A protein surface that mixes hydrophobic side chains with lysines poses a chemical problem: a binder must cover the nonpolar atoms while leaving the charges access to water or a polar partner. The site considered here, on 2-amino-4-hydroxy-6-hydroxymethyldihydropteridine pyrophosphokinase from Fluviicola, was of this kind.

Target sequence: MVSQEKAGYNEYIYIGVGTNLGNRLEHIKQAAKELQSLGIRILRTSSIYETQAWGFESDELFLNTVFECVSSMKPLNCLKALQFVEKKMGRKKHLDSGYESRIIDLDILLFKDQRIQLPELTIPHLYITERQFVITPMHELTGSFFFHSLSVSFEELKSKFENPDFPFVVYNPPLVNE

Starting minibinder, 67 residues: DDEFTPEDVIRYLDQSDPDEDIDEAKDILKEAIEELENSGNVDEDELKFIKQFLQFQLEEVDEKEEQ

Predicted starting complex, target first:
């Protein structure tokens, strides 16, 4: 029997969260607290996944998760809230490469199943359909729900990636809901 | 003693549209900061954080005006 609960995933904001290993759980908790102080309420979080550093210069593994949120903020204001939280938490400079990495990376993945194309903001997020560290947690939260903005579900996207050893779950919810 | 809430943050941000009226957008953000400073909220760290966010938004409006 299908649940009588109405699935409202097309009404939510999905925020991708990434951070390097170390005090990274506390960074995720801090980001969650700060976003909620600004009016972005977190309903659920996915499990926290550990991923290999993408590319080249990191000695640390990333933790990735997704926040399922509600807010009446307009998309650009939501982006500015995320940018402020990233700025407030700071950056880490990589001495050997000259690159800077953020203590926390916050990205709007989906915004109420809308397509948004502005100079500052592209939604759905670029490469959302190609990265396992986004697809896996999004599938955990949304299952077979069809997103019109993507013309696909995350269940279908996940079926195209057949590496069972990647990404690894390291923490199950509710690490952030406290 | 009225609390300053996350809903107030959203309300002020939605009213502040520098693309429509940059001077009004600045005035709205300054009003939000004043209301926050006069609020009866007891969590000083949260109020300081929210104030910093509103000041950050005001700085972005100022930068847009200079373009």
């Amino acid at each position: 029997m299908v649940s009588q609960e109405k699935a409202g995933y097309n009404e939510y904001i999905y925020i991708g969260v990434g951070t390097n290993l170390g005090n990274r759980l506390e960074h995720i908790k801090q980001a969650a607290k700060e976003l909620q102080s600004l009016g972005i309420r977190i309903l659920r979080t996915s499990s926290i996944y550990e991923t290999q550093a993408w590319g080249f210069e990191s000695d640390e593994l990333f933790l990735n998760t997704v926040f399922e949120c509600v807010s009446s903020m307009k998309p650009l204001n939501c982006l500015k809230a995320l940018q402020f939280v990233e700025k407030k938490m700071g950056r880490k400079k990589h001495l050997d490469s000259g690159y800077e990495s953020r203590i926390i990376d916050l990205d709007i993945l989906l915004f109420k199943d809308q397509r948004i194309q502005l100079p500052e903001l592209t939604i759905p997020h670029l490469y959302i359909t190609e990265r396992q560290f986004v697809i896996t947690p999004m599938h955990e939260l949304t299952g077979s729900f069809f997103f019109h903005s993507l013309s696909v579900s995350f269940e279908e996207l996940k079926s195209k990636f057949e590496n069972p050893d990647f990404p690894f779950v390291v923490y199950n919810p509710p690490l952030v809901n406290e | 003693d009225d609390e300053f809430t996350p809903e107030d943050v959203i309300r002020y941000l939605d009213q502040s549209d520098p693309d429509e009226d940059i001077d009004e957008a600045k005035d709205i953000l300054k009003e939000a900061i004043e209301e926050l400073e006069n609020s009866g909220n007891v969590d000083e760290d949260e109020l300081k954080f929210i104030k910093q966010f509103l000041q950050f938004q005001l700085e972005e409006v100022d930068e847009k005006e200079e373009q």

All structures were computer models, and effects on binding were predicted from them rather than measured.

Initially, binder helix 3 laid Phe49, Phe53 and Phe56 across a patch containing target Leu38, Ala81 and Phe84, bordered by Lys80, Lys87 and Lys88. Helix 1 met the neighboring loops. Each variant was compared with the parent sequence, meaning the best design up to that point.

## Variant 1: F49T

The replacement F49T ranked lower than the parent sequence. Binder Phe49 had rested against target Glu34, Ser37, Leu38, Phe84 and Lys88. Threonine still touched Ser37 and Leu38 and hydrogen-bonded to Lys88, but in this setting that apparently did not repay the lost aromatic packing.

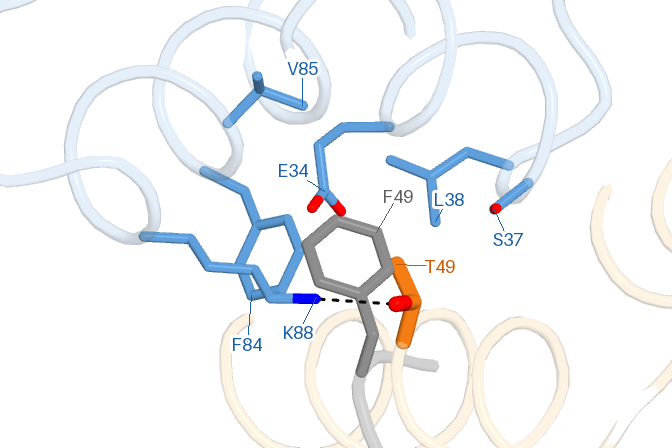
F49T beside target Glu34, Leu38, Phe84 and Lys88, with the old side chain gray, the new one orange and target residues blue. Throughout, dashed lines are the polar contacts of just the one model drawn; some don't hold up in repeat predictions, and the text doesn't count them.

## Variant 2: D14E, E46K, F49R, E60Q

Together, D14E, E46K, F49R and E60Q came out far behind in the prediction. The binder could not be placed reliably, leaving its new contacts unknown. Losing Phe49 while making helix 3 more positive near the target's lysines may have contributed.

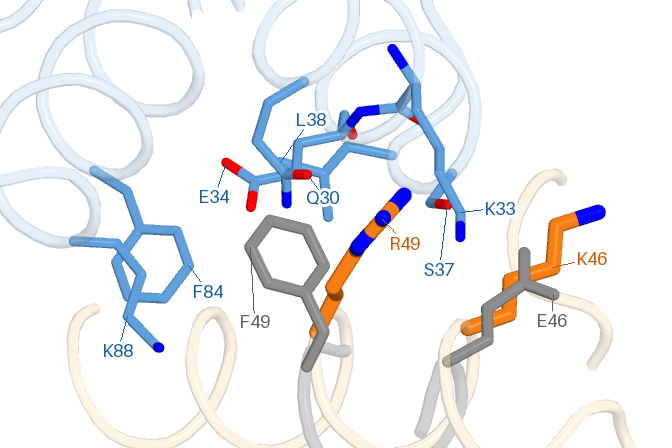
F49R and E46K laid onto the parent's pose, near target Glu34, Ser37, Phe84 and Lys88.

## Variant 3: Q52E

With Q52E, predicted binding was much weaker. Like glutamine, the binder's glutamate lay against target Phe84, and it added a salt bridge to Lys88. Elsewhere, hydrogen bonds were both gained and lost. These contacts did not explain so large a penalty.

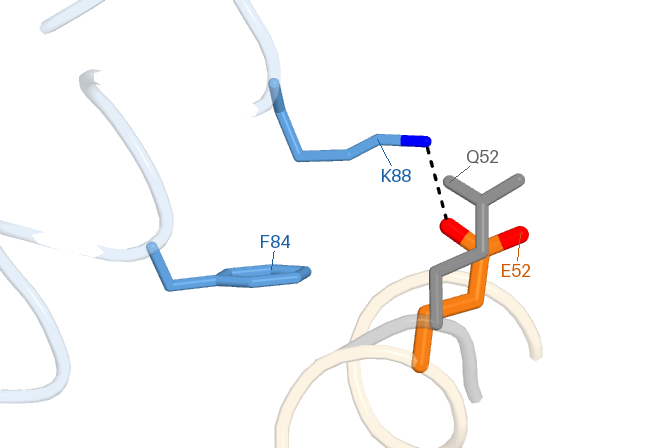
Q52E with target Phe84 and Lys88.

## Variant 4: D45A

D45A was computed to be favorable and entered the parent sequence. Neither residue at this helix 3 position made a lasting contact with the target. The benefit may have been indirect, since alanine generally suits a helix better than aspartate does.

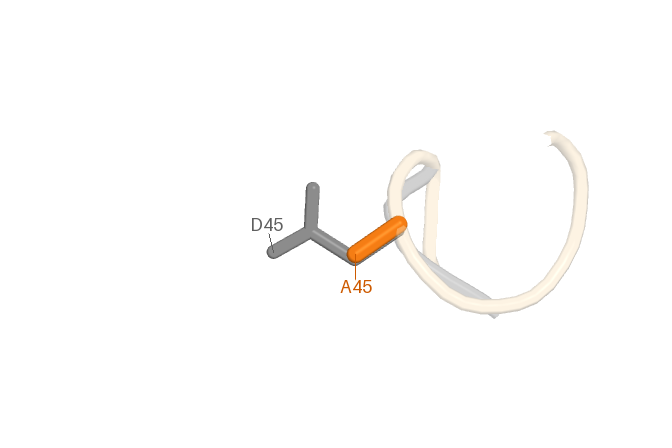
D45A, with no target residue near enough to be drawn.

## Variant 5: I10Y, F56Q

The pair I10Y and F56Q ranked far lower, and no dependable binding orientation emerged. Binder Ile10 had fitted against target Gly39, Ser72 and Met73, and Phe56 against Phe84 and Lys87. Tyrosine may have crowded the loops, or glutamine may have covered Phe84 poorly.

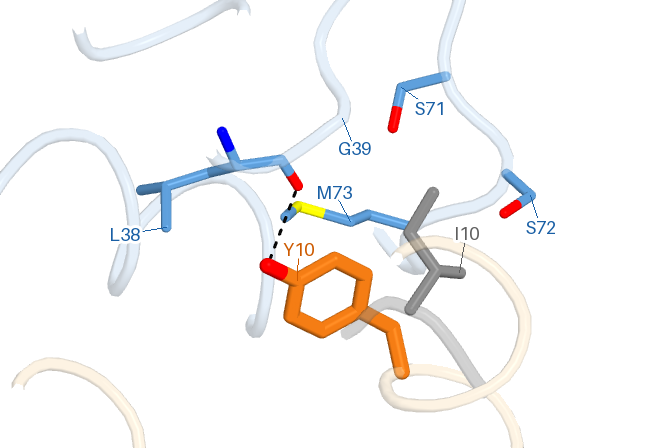
I10Y near target Gly39, Ser72 and Met73.

## Variant 6: V9I, I50F

Combining V9I with I50F greatly reduced predicted binding. Binder Val9 and Ile50 had only grazed target Leu38 and Ser37, respectively. The binder now sat differently, with Phe50 against target Asn77 and Ile9 lacking a steady partner, which suggested that the earlier arrangement accommodated this pair poorly.

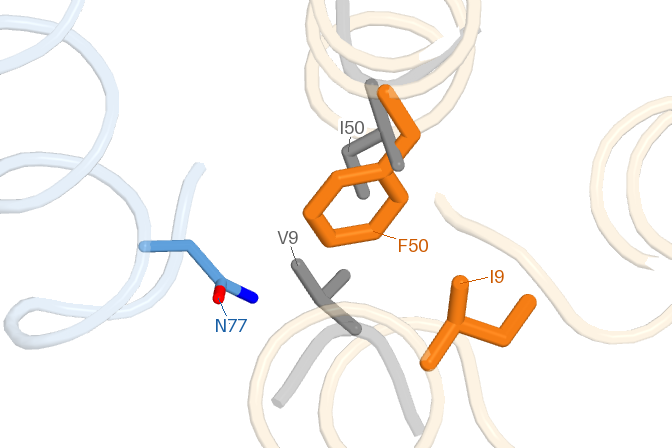
I50F and V9I with target Asn77, the old binder laid onto the new pose.

## Variant 7: F56Y

On its own, F56Y was computed to be strongly unfavorable. Binder Tyr56 met target Phe84 and Lys87 just as phenylalanine had, so the contacts offered no reason for the cost of the added hydroxyl.

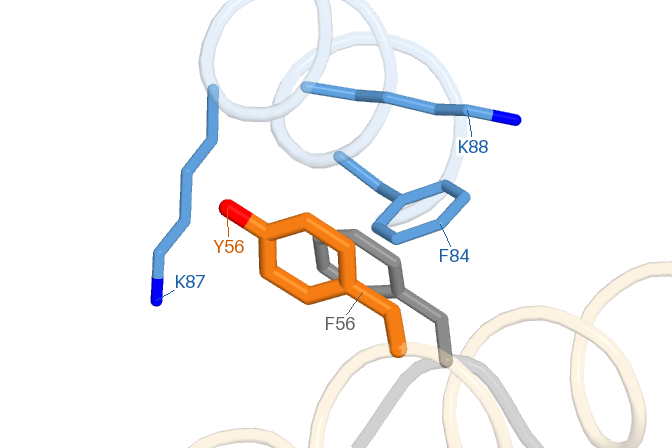
F56Y with target Phe84, Lys87 and Lys88, the old binder laid onto the new pose.

## Variant 8: V9L, F56Y

V9L with F56Y came out ahead in the prediction, and both replacements were carried forward. Binder Leu9 settled against target Leu38, which valine had scarcely reached, while Tyr56 stayed on Phe84 and Lys87. Binder Pro6 also gained contact with target Gly39. Because only V9L distinguished this variant from the previous one, leucine accounted for the recovery, plausibly by seating helix 1 better.

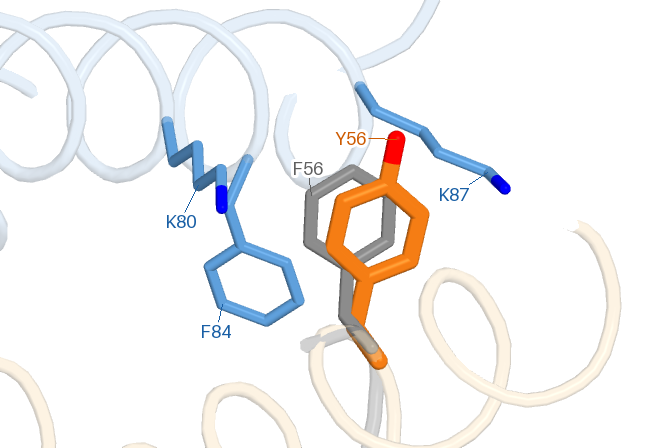
F56Y among target Lys80, Phe84 and Lys87.

## Variant 9: L13R, F53S

After L13R and F53S, predicted binding was far weaker, with no trustworthy model of the complex. The backbone of binder Leu13 had hydrogen-bonded to target Asn77, and Phe53 had covered Leu38, Ala81 and Phe84. A small, polar serine probably left that hydrophobic patch unfilled, although arginine could have shared the blame.

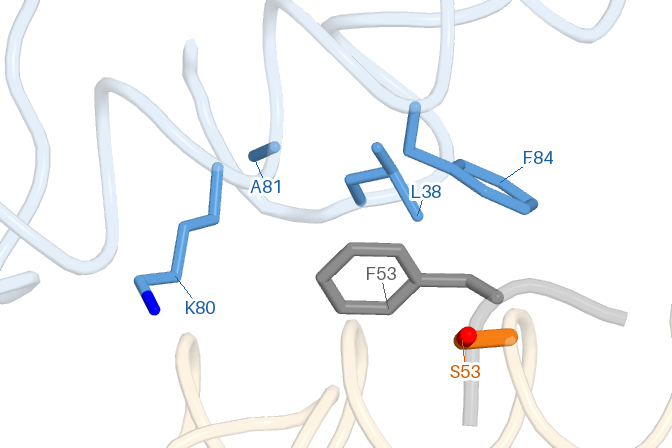
F53S facing target Leu38, Lys80, Ala81 and Phe84.

## Variant 10: S16A, F49T, I50R, Q57M

The set S16A, F49T, I50R and Q57M ranked higher and became the parent sequence. Binder Thr49 gave up contact with target Phe84 but hydrogen-bonded to Glu34 and Lys88. Arg50 bonded to the backbone of target Ser37, a residue isoleucine had only brushed. Met57 lay along target Lys80 as glutamine had, and binder Phe53, Tyr56 and Glu60 also engaged that lysine, the last through a salt bridge. Ala16, in a binder loop, had no regular partner.

F49T alone had ranked lower, so its effect may have depended on its neighbors, or been outweighed by them. No single replacement could be credited.

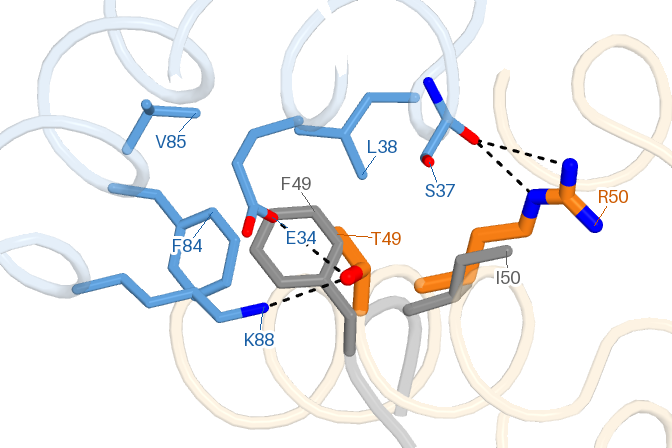
F49T and I50R with target Glu34, Ser37, Leu38 and Lys88.

## Variant 11: Y56D, M57E

Y56D and M57E reduced predicted binding. Binder Tyr56 had spanned target Lys80, Phe84 and Lys87, whereas aspartate reached only Phe84. Glu57 traded methionine's packing against Lys80 for a salt bridge. Covering the lysines' hydrocarbon stems thus seemed more valuable here than offering them opposite charges.

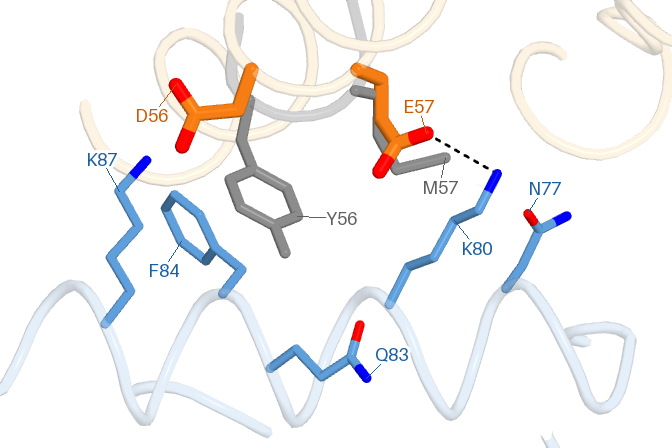
Y56D and M57E beside target Lys80, Phe84 and Lys87.

## Variant 12: E34K, E46Q, K48Q, M57R

The binder replacements E34K, E46Q, K48Q and M57R left predicted binding essentially unchanged and were not kept. Binder positions 34 and 48 remained outside the interface, and Gln46 loosened the contact with target Ser37. Arg57 preserved the packing against target Lys80, presumably through its long aliphatic segment, and added a hydrogen bond to Asn77.

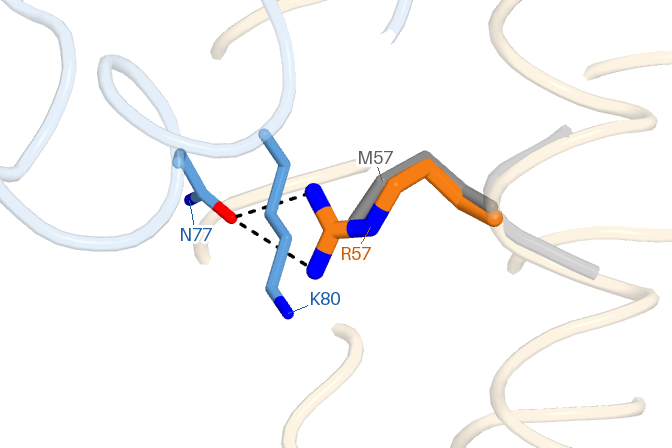
M57R with target Asn77 and Lys80.

## Variant 13: D14E, Q52D, F53M, E60Q

D14E, Q52D, F53M and E60Q ranked about level with the parent sequence, which was retained. Binder Met53 touched the same target residues as phenylalanine, suggesting that a ring was not essential there. Glu14 gained hydrogen bonds to target Asn77 and the Lys74 backbone. These perhaps offset the hydrogen bond to Lys88 and the salt bridge to Lys80 lost at binder positions 52 and 60.

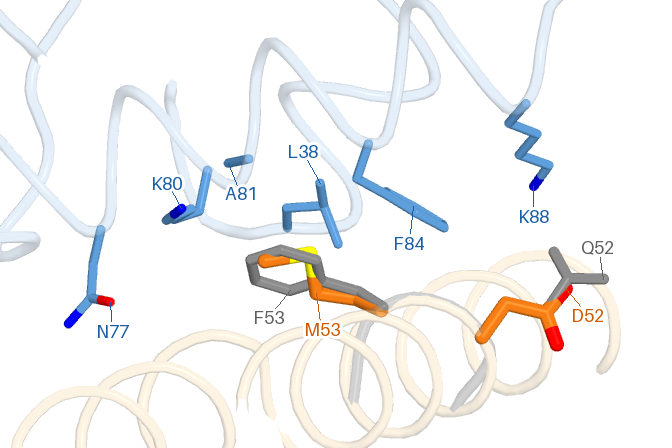
F53M and Q52D near target Leu38, Ala81, Phe84 and Lys88.

## Variant 14: K30Q, Q52E

K30Q with Q52E was computed to be roughly neutral and was not adopted. Binder position 30, on helix 2, made no persistent contact. Glu52 stayed against target Phe84 and exchanged a hydrogen bond to Lys88 for a salt bridge. The same contacts had accompanied a large penalty in variant 3, so the surrounding sequence apparently mattered.

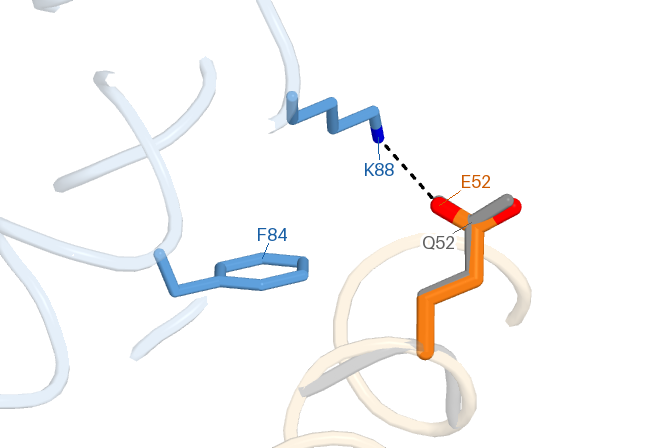
Q52E next to target Phe84 and Lys88.

## Variant 15: E7Y, E60V

With E7Y and E60V, predicted binding was about the same, and the parent sequence stood. Binder position 7 lost its hydrogen bond to target Ser72, while Val60 replaced the salt bridge to Lys80 with nonpolar contact. Neither polar interaction appeared indispensable.

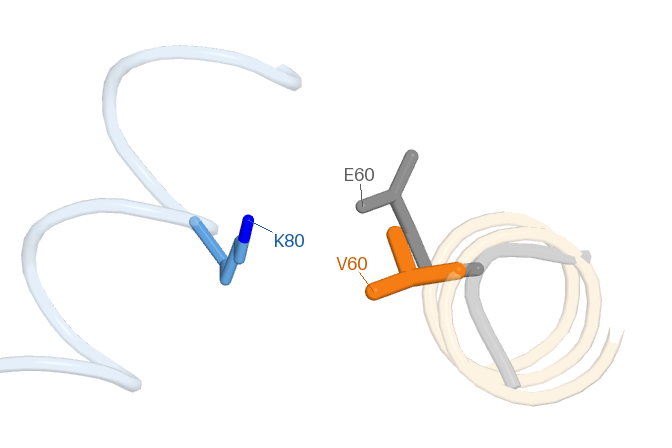
E60V with target Lys80.

## Variant 16: R50K, F53L, Y56A, E59F

R50K, F53L, Y56A and E59F came out far behind in the prediction, and the binder's placement became uncertain. Binder Arg50 had bonded to target Ser37, Phe53 and Tyr56 had covered Lys80 and Phe84, and Glu59 had lacked a steady partner. Shrinking both aromatic residues was a plausible cause, though it was not isolated.

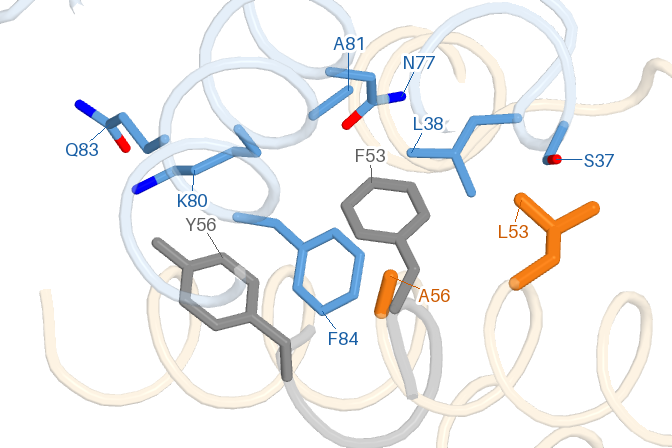
F53L and Y56A laid onto the parent's pose, near target Leu38, Lys80, Phe84 and Lys87.

## The resulting design

Variant 10 was the best overall and ranked far higher than the starting design. It carried V9L, S16A, D45A, F49T, I50R, F56Y and Q57M, and its interface was predicted with confidence.

Final sequence: DDEFTPEDLIRYLDQADPDEDIDEAKDILKEAIEELENSGNVDEAELKTRKQFLQYMLEEVDEKEEQ

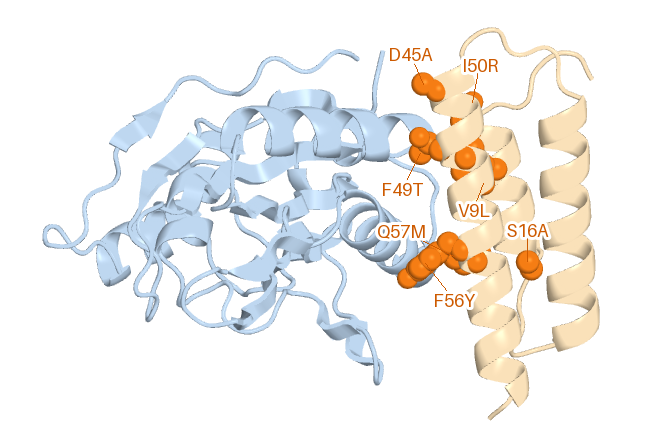
The final complex, with the target pale blue, the binder pale orange and side chains that differ from the start as orange spheres.

The predictions favored a hydrophobic center over target Leu38, Ala81 and Phe84. On the binder, this meant phenylalanine at position 53, with methionine tolerated in one combination, leucine at 9, and an aromatic ring at 56, where tyrosine was favored only alongside Leu9. Position 57 suited a long side chain able to lie along target Lys80, and Ile10 covered the adjoining loops. At the rim, the favored combination had binder Thr49, Arg50 and Gln52 hydrogen-bonding to the group of target Glu34, Ser37 and Lys88. Away from the interface, alanine was preferred to aspartate at 45.

The predictions disfavored combinations that put small or polar nonaromatic residues at 53 or 56, or bulky rings at 10 or 50. They also gave no reason to add acids simply to match the target's lysines, since variants with new salt bridges from positions 52 or 57 never ranked higher.